The target is a ferritin-like diiron domain-containing protein from Cyanobacteriota.

Target sequence: MATNTGNEQSQTAISDLEYDFVTVLHNKAEAVKAYDAYIKDAEQVGSQPCVELFQKLRQSDIEHAQEIRQHLQQVLQHGKM

Starting minibinder sequence: SRLLERTRELRAFVRELEREIEEEGRSLMDFWYRISEQFIKLARDPEFRGDHSDLIRAAFTVPEGSPEEELRAAVAAVSELLERFEAALQ

Predicted starting complex, target first:
């Protein structure tokens, strides 16, 4: 377990929590773009069940990204939720 | 300076995003992907760590509205902030 020696004086630095939210948002957005390609792959082999699953997963990640962005806004305004 | 050069690079990047949005109708999700990638890179740069919070606030704390309204507000806020950053560094 690491001891805490953080810089209390950095008022303009992005916090670990803020960075984590930006990173998770980026990962979800990247997944949404990747699912477009995966859906195309499933279509090429003619598998409607795979197409439908990837479409569902893509939509889920869009909804997660929207929720993550809303939480990020609260963290940025209040320092936490 | 390196801060000024990076700020100018970010401004050029945002101008390119503005043109893509206007010409191609880029989605809010694509904007979030593109802008978050840039902020992650900046957060890892020791010279920029102290200034990133303002940029992230500008990009992600906008009035609620339709997806298009939020996109335009976020892009405008980031562009205006970067203009002020560049002016302060000159």
């Amino acid at each position: 377990m690491a001891t805490n020696t953080g810089n209390e004086q950095s008022q303009t630095a992005i916090s670990d929590l803020e960075y984590d939210f930006v990173t998770v948002l980026h990962n979800k957005a990247e997944a949404v773009k990747a699912y477009d390609a995966y859906i195309k792959d499933a279509e090429q082999v003619g598998s409607q069940p795979c197409v439908e699953l990837f479409q569902k997963l893509r939509q889920s990640d869009i909804e997660h990204a929207q929720e993550i962005r809303q939480h990020l806004q609260q963290v940025l305004q209040h320092g936490k939720m | 300076s390196r801060l000024l050069e990076r700020t100018r690079e970010l401004r050029a990047f945002v101008r390119e995003l503005e043109r893509e949005i206007e010409e191609e109708g880029r989605s809010l999700m694509d904007f979030w992907y593109r802008i978050s990638e840039q902020f992650i890179k900046l957060a890892r740069d020791p010279e920029f760590r102290g200034d990133h919070s303002d940029l992230i606030r500008a990009a992600f704390t906008v009035p609620e509205g339709s997806p298009e309204e939020e996109l335009r507000a976020a892009v405008a806020a980031v562009s205006e902030l970067l203009e002020r950053f560049e002016a302060a560094l000159q």

All structures and binding effects here are computed, not measured, and may be mistaken.

With the starting binder as the template, what happens on mutating Met29 to Val and Phe39 to Met?

The modelled interaction gets weaker. Met29, on binder helix 2, rests against a nonpolar patch formed by target Ala29, Val32, Ile62 and Ala65, while Phe39 has no consistent partner. Valine may be too short for the patch, but the mutant's placement is uncertain and either mutation could be responsible.

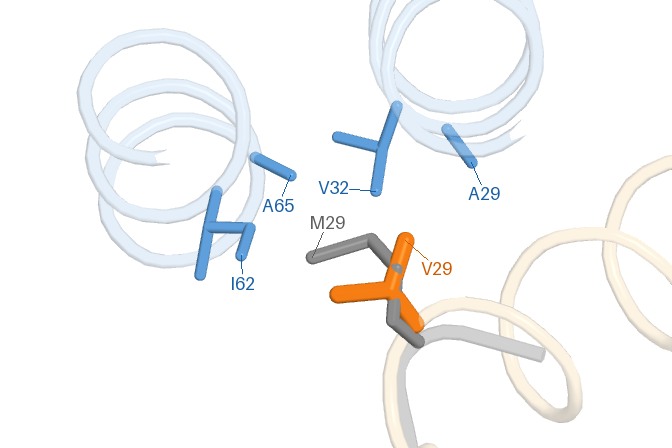
Met29 to Val beside target Ala29, Val32, Ile62 and Ala65, with the old side chain gray, the new one orange and target residues blue. In every panel, a dashed line is a polar contact in that particular model; the description keeps to bonds found in a majority of the models.

How does the binder fare with Met29 to Glu alone?

It is a far poorer predicted binder, with no reliable docking geometry. Glutamate is about as long as methionine, so the likely problem is burying a charge against the nonpolar patch.

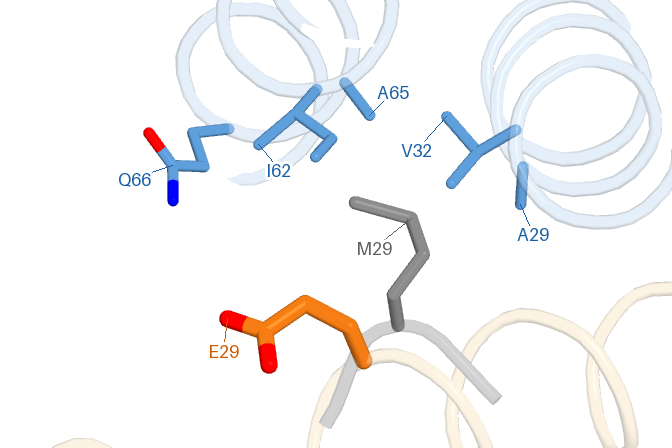
Met29 to Glu beside target Ala29, Val32, Ile62, Ala65 and Gln66.

What about Met29 to Lys together with Ser36 to Trp?

The predicted effect is strongly negative, and the mutant cannot be placed with confidence. Lysine also brings charge to the patch, while tryptophan may crowd target His26, to which the small Ser36 hydrogen-bonds. The two effects cannot be separated.

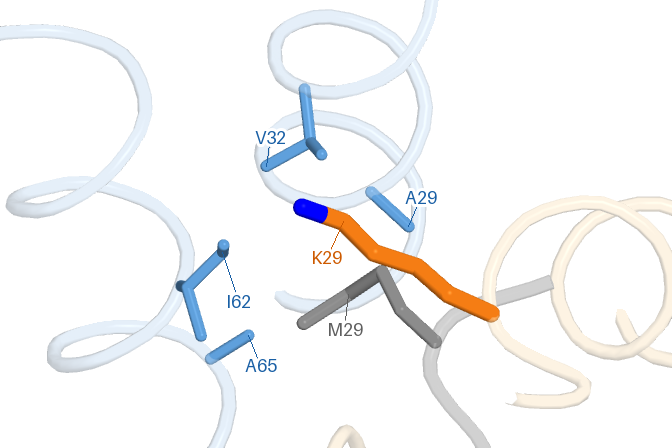
Met29 to Lys, overlaid on the template's pose, with target Ala29, Val32, Ile62 and Ala65.

Further along helix 2, what follows from Glu37 to Ile and Phe39 to Asn?

The modelled interaction becomes much weaker. In the template, Glu37 lies against target His26, and Phe39 makes no lasting contact. Both replacements favor helices less and might unsettle this one, but there is no dependable pose to check.

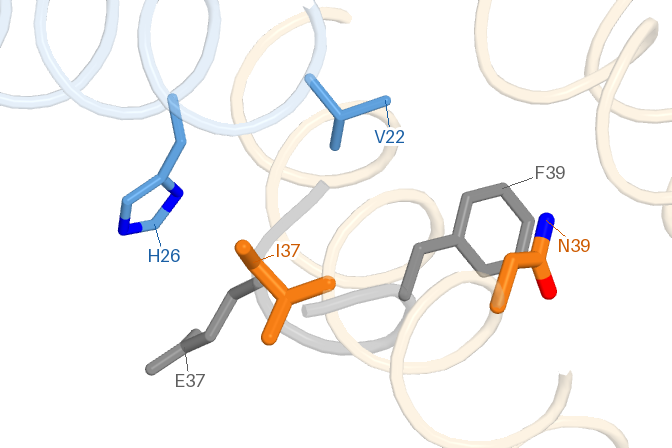
Glu37 to Ile and Phe39 to Asn, overlaid on the template's pose, with target Val22 and His26.

What is the effect of shortening Glu37 to Asp and Ile40 to Val?

This mutant is a poorer predicted binder. Both original residues touch target His26, and Ile40 also meets target Val22. Removing a carbon from each may loosen that packing, though the new arrangement is unresolved.

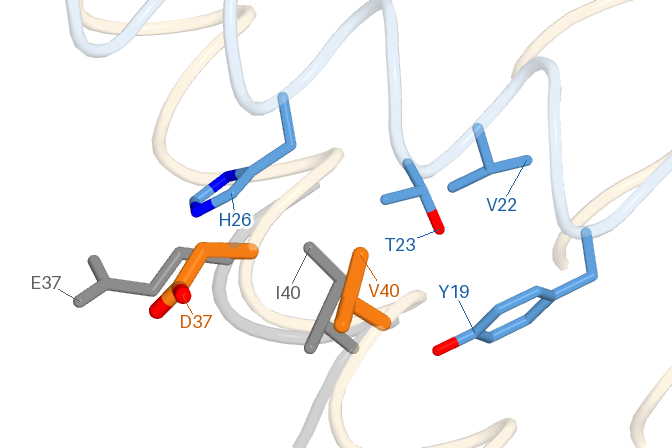
Ile40 to Val and Glu37 to Asp near target Tyr19, Val22, Thr23 and His26.

On binder helix 3, what do His52 to Ala and Ile56 to Ala do?

The modelled interaction gets much stronger, and this mutant becomes the template. Position 52 has no regular target partner before or after. Ile56 touches target Ile14, Val22 and Leu76, whereas alanine reaches only Leu76. Binder Phe39 now settles against target Tyr19 and Val22, and binder Val62 gains a backbone hydrogen bond to target Arg69, although binder Arg44 loses its bond to Tyr19. A smaller residue at 56 plausibly lets the binder seat more closely, but the mutation at 52 may contribute.

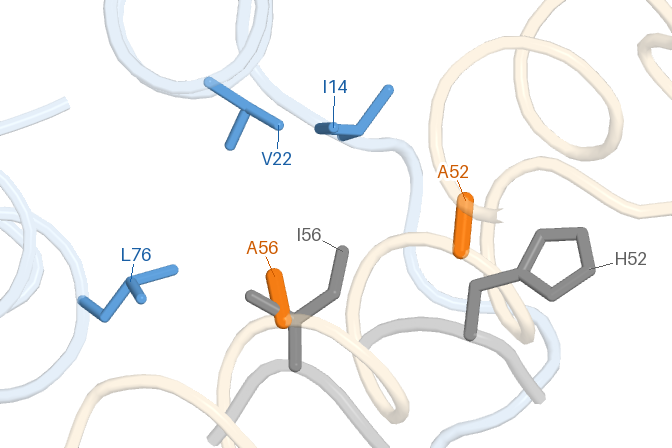
Ile56 to Ala and His52 to Ala with target Ile14, Val22 and Leu76.

How does this template respond to Phe60 to Leu and Val62 to Leu?

The predicted effect is sharply negative, leaving no trustworthy pose. Phe60, on helix 3, covers target Leu25 and Leu72, a space leucine may fill less well. Val62, in the following loop, bonds through its backbone, so that contact says little about its side chain.

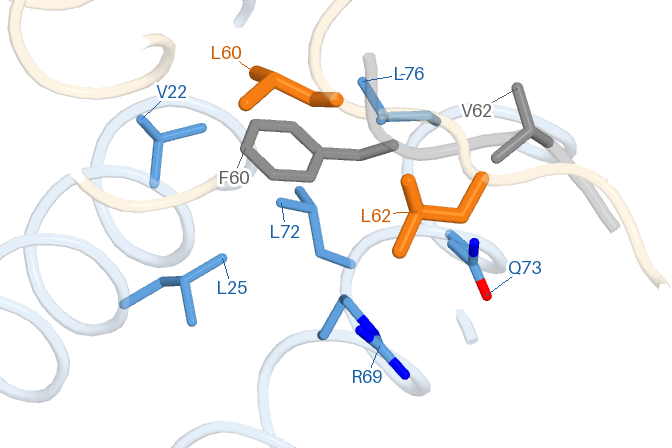
Phe60 to Leu and Val62 to Leu among target Val22, Leu25, Arg69, Leu72, Gln73 and Leu76.

What if Phe60 to Leu is paired with Gly50 to Thr?

The result is a far poorer predicted binder whose position is unclear. Gly50, on helix 3, only grazes target Gln11. Suspicion falls on the loss of the Phe60 ring, shared with the previous mutant, although neither mutant isolates it.

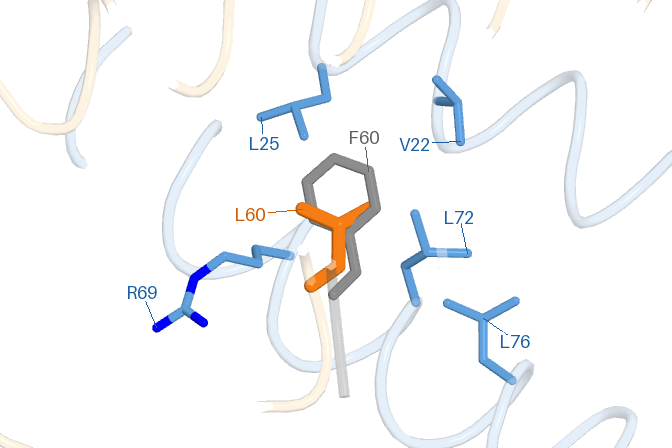
Phe60 to Leu with target Val22, Leu25, Arg69, Leu72 and Leu76.

What does Ala56 to Met do by itself?

It makes the modelled interaction much weaker. Methionine keeps the contact with target Leu76 and adds Ile14, Glu18 and Val22, yet binder Val62 and Glu64 lose their hydrogen bonds to target Arg69 and Gln70. As with the original isoleucine, bulk here seems to buy local contact at the expense of overall fit.

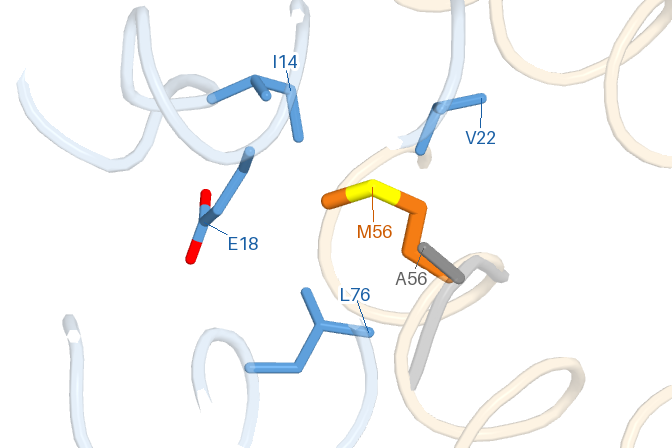
Ala56 to Met, with the template overlaid on the mutant's pose, beside target Ile14, Glu18, Val22 and Leu76.

What comes of Asp54 to Phe and Glu70 to Arg?

A large negative effect is predicted, and no convincing complex emerges. Glu70, on binder helix 4, forms a salt bridge with target Arg69, so reversing its charge probably introduces repulsion. Asp54, on helix 3, merely brushes target Ser10, but its replacement could also matter.

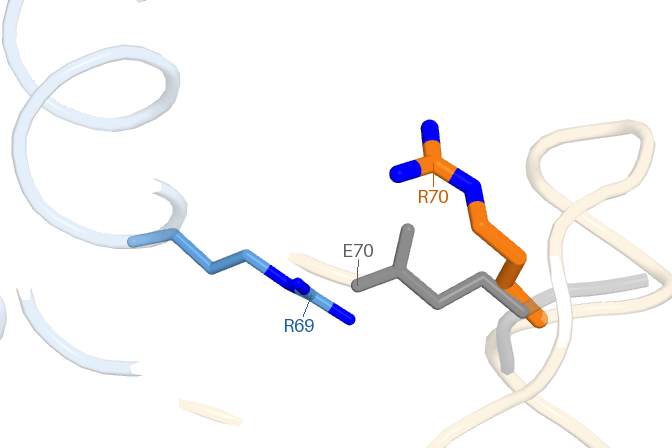
Glu70 to Arg, overlaid on the template's pose, with target Arg69.

How do Met29 to Phe and Phe60 to Asn play out?

The mutant is a much poorer predicted binder, without a well-defined pose. A rigid ring may fit badly between target Val32 and Ile62, while small, polar asparagine seems ill suited to target Leu25 and Leu72. Either could account for the result.

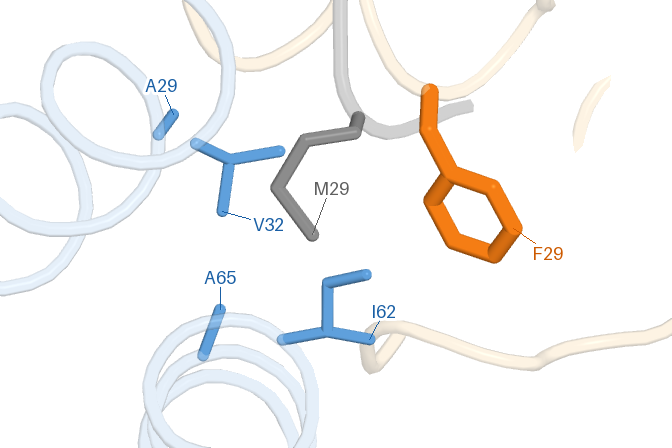
Met29 to Phe, overlaid on the template's pose, with target Ala29, Val32, Ile62 and Ala65.

What happens with Tyr33 to Arg and Phe39 to Tyr, both on helix 2?

The predicted effect is positive, and both mutations enter the template. Tyr33 lies across target His26, Ala29, Glu30 and Lys33. Arginine covers similar ground, with a backbone hydrogen bond to His26 and a salt bridge to Glu30, despite nearing the positive Lys33. Tyr39 retains target Tyr19 and Val22, adds Ile14 and hydrogen-bonds to Glu18.

Meanwhile, binder Asp30 loses its salt bridge to target Lys33, and binder Glu37 approaches the like charge of target Glu30. The new polar pairings apparently outweigh these costs, though neither mutation can be credited alone.

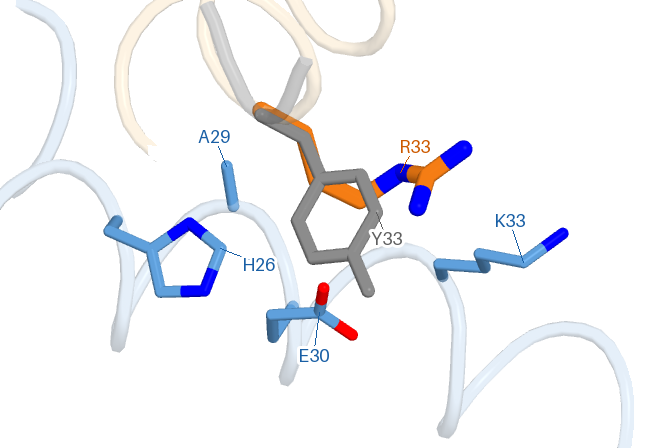
Tyr33 to Arg with target His26, Ala29, Glu30 and Lys33.

And Asp51 to Leu, on helix 3?

This gives a better predicted binder, which becomes the template. Neither side chain steadily touches the target, although binder Glu64 regains packing against target Gln70. The contacts do not really explain the gain; leucine may stabilize the helix.

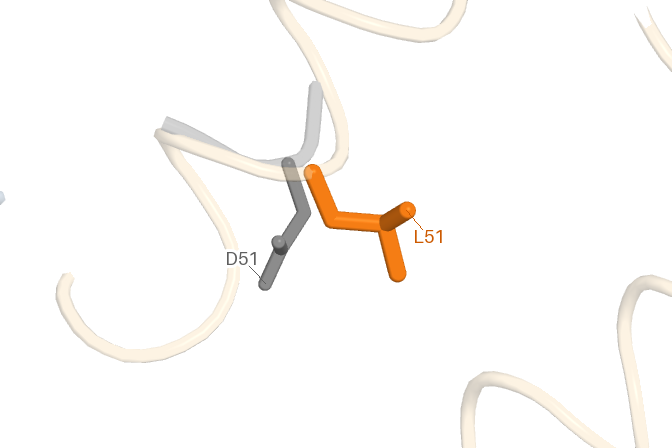
Asp51 to Leu, with no target residue close enough to draw.

Where do Trp32 to Tyr and Arg57 to Lys lead?

Predicted binding is about the same, so the template stays. Trp32, on helix 2, spans target Leu25, Ala65, Gln66 and Arg69, of which tyrosine keeps Leu25 and Arg69. On helix 3, Lys57 still touches target Leu76 but lacks arginine's hydrogen bond to its backbone. Binder Val62 and Glu64 also lose their bonds, while Phe60 gains packing against target Arg69, perhaps compensating.

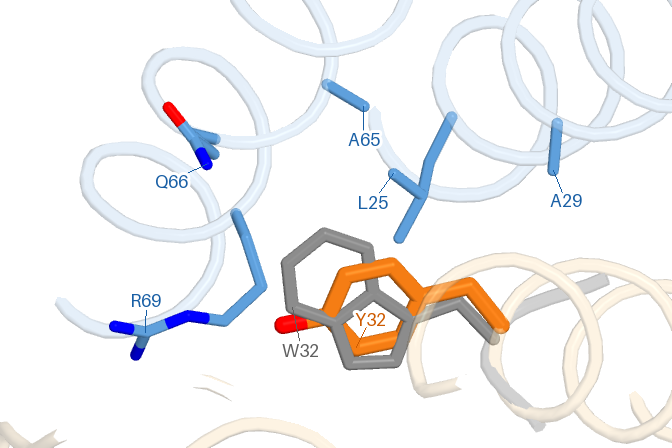
Trp32 to Tyr with target Leu25, Ala29, Ala65, Gln66 and Arg69.

What results from Met29 to Ile and Thr61 to Leu?

The predicted effect is roughly neutral, and neither is kept. Isoleucine reaches the same nonpolar patch as methionine. In the loop, leucine meets target Gln73, Leu76 and Gln77 just as threonine does. This preserved packing seems sufficient, even though binder Glu64 lets go of target Gln70.

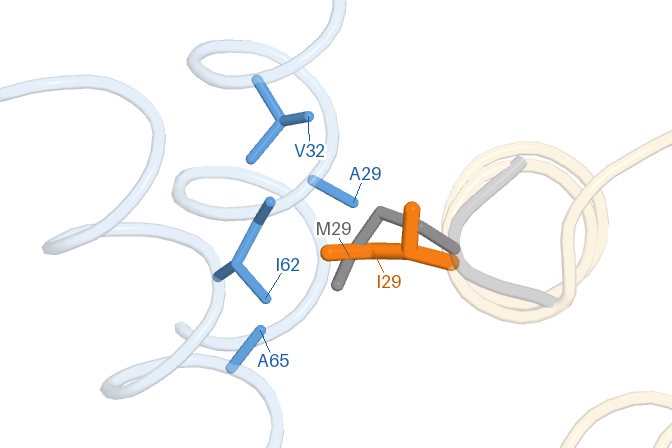
Met29 to Ile with target Ala29, Val32, Ile62 and Ala65.

How does a mutant with Glu37 to Tyr and Glu70 to Asp compare?

The modelled interaction is essentially unchanged, and the template stands. Tyrosine keeps the contact with target His26 and removes the like charge near target Glu30. The shorter Asp70 no longer holds target Arg69, which also loses its bond to binder Val62 but gains a salt bridge with binder Glu64 and packing from Phe60. These changes may cancel out.

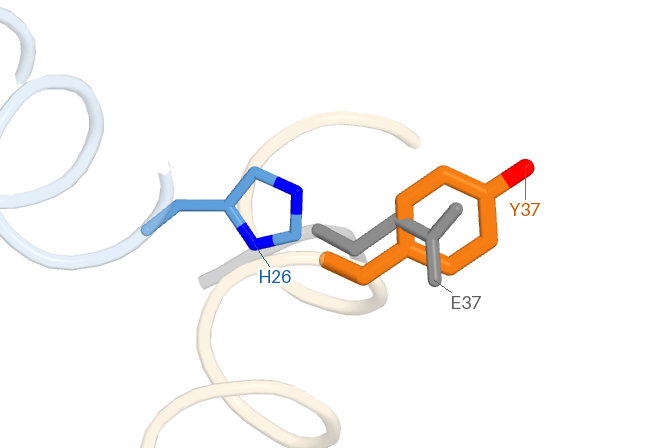
Glu37 to Tyr beside target His26.

The best design overall carries Tyr33 to Arg, Phe39 to Tyr, Asp51 to Leu, His52 to Ala and Ile56 to Ala. It is a far better predicted binder than the start, with a confidently modelled interface.

Final sequence: SRLLERTRELRAFVRELEREIEEEGRSLMDFWRRISEQYIKLARDPEFRGLASDLARAAFTVPEGSPEEELRAAVAAVSELLERFEAALQ

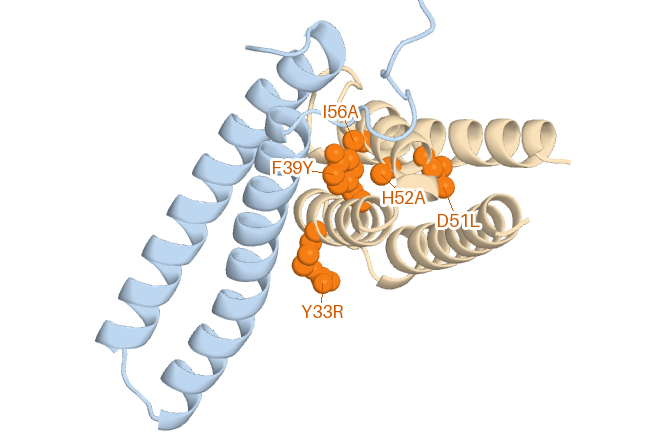
The final complex, with the target pale blue, the binder pale orange and side chains that differ from the start as orange spheres.

Against this target, the predictions favor hydrophobic anchors of well-matched size: methionine or isoleucine at binder position 29 for the patch around target Val32 and Ile62, an aromatic ring at 32 for target Leu25 and Arg69, and phenylalanine at 60 for target Leu25 and Leu72. Position 56 does best small, as alanine beside target Leu76.

Around these anchors, they favor binder Arg33 and Tyr39 together, facing target Glu30 and Glu18, along with an acidic residue within reach of target Arg69. The best design also retains Ser36 and Ile40 against target His26, and benefits from Leu51 outside the contact surface. The clearest things to avoid are charge at 29 and bulk at 56. Paired mutations also argue against removing the ring at 60 or placing a positive charge at 70.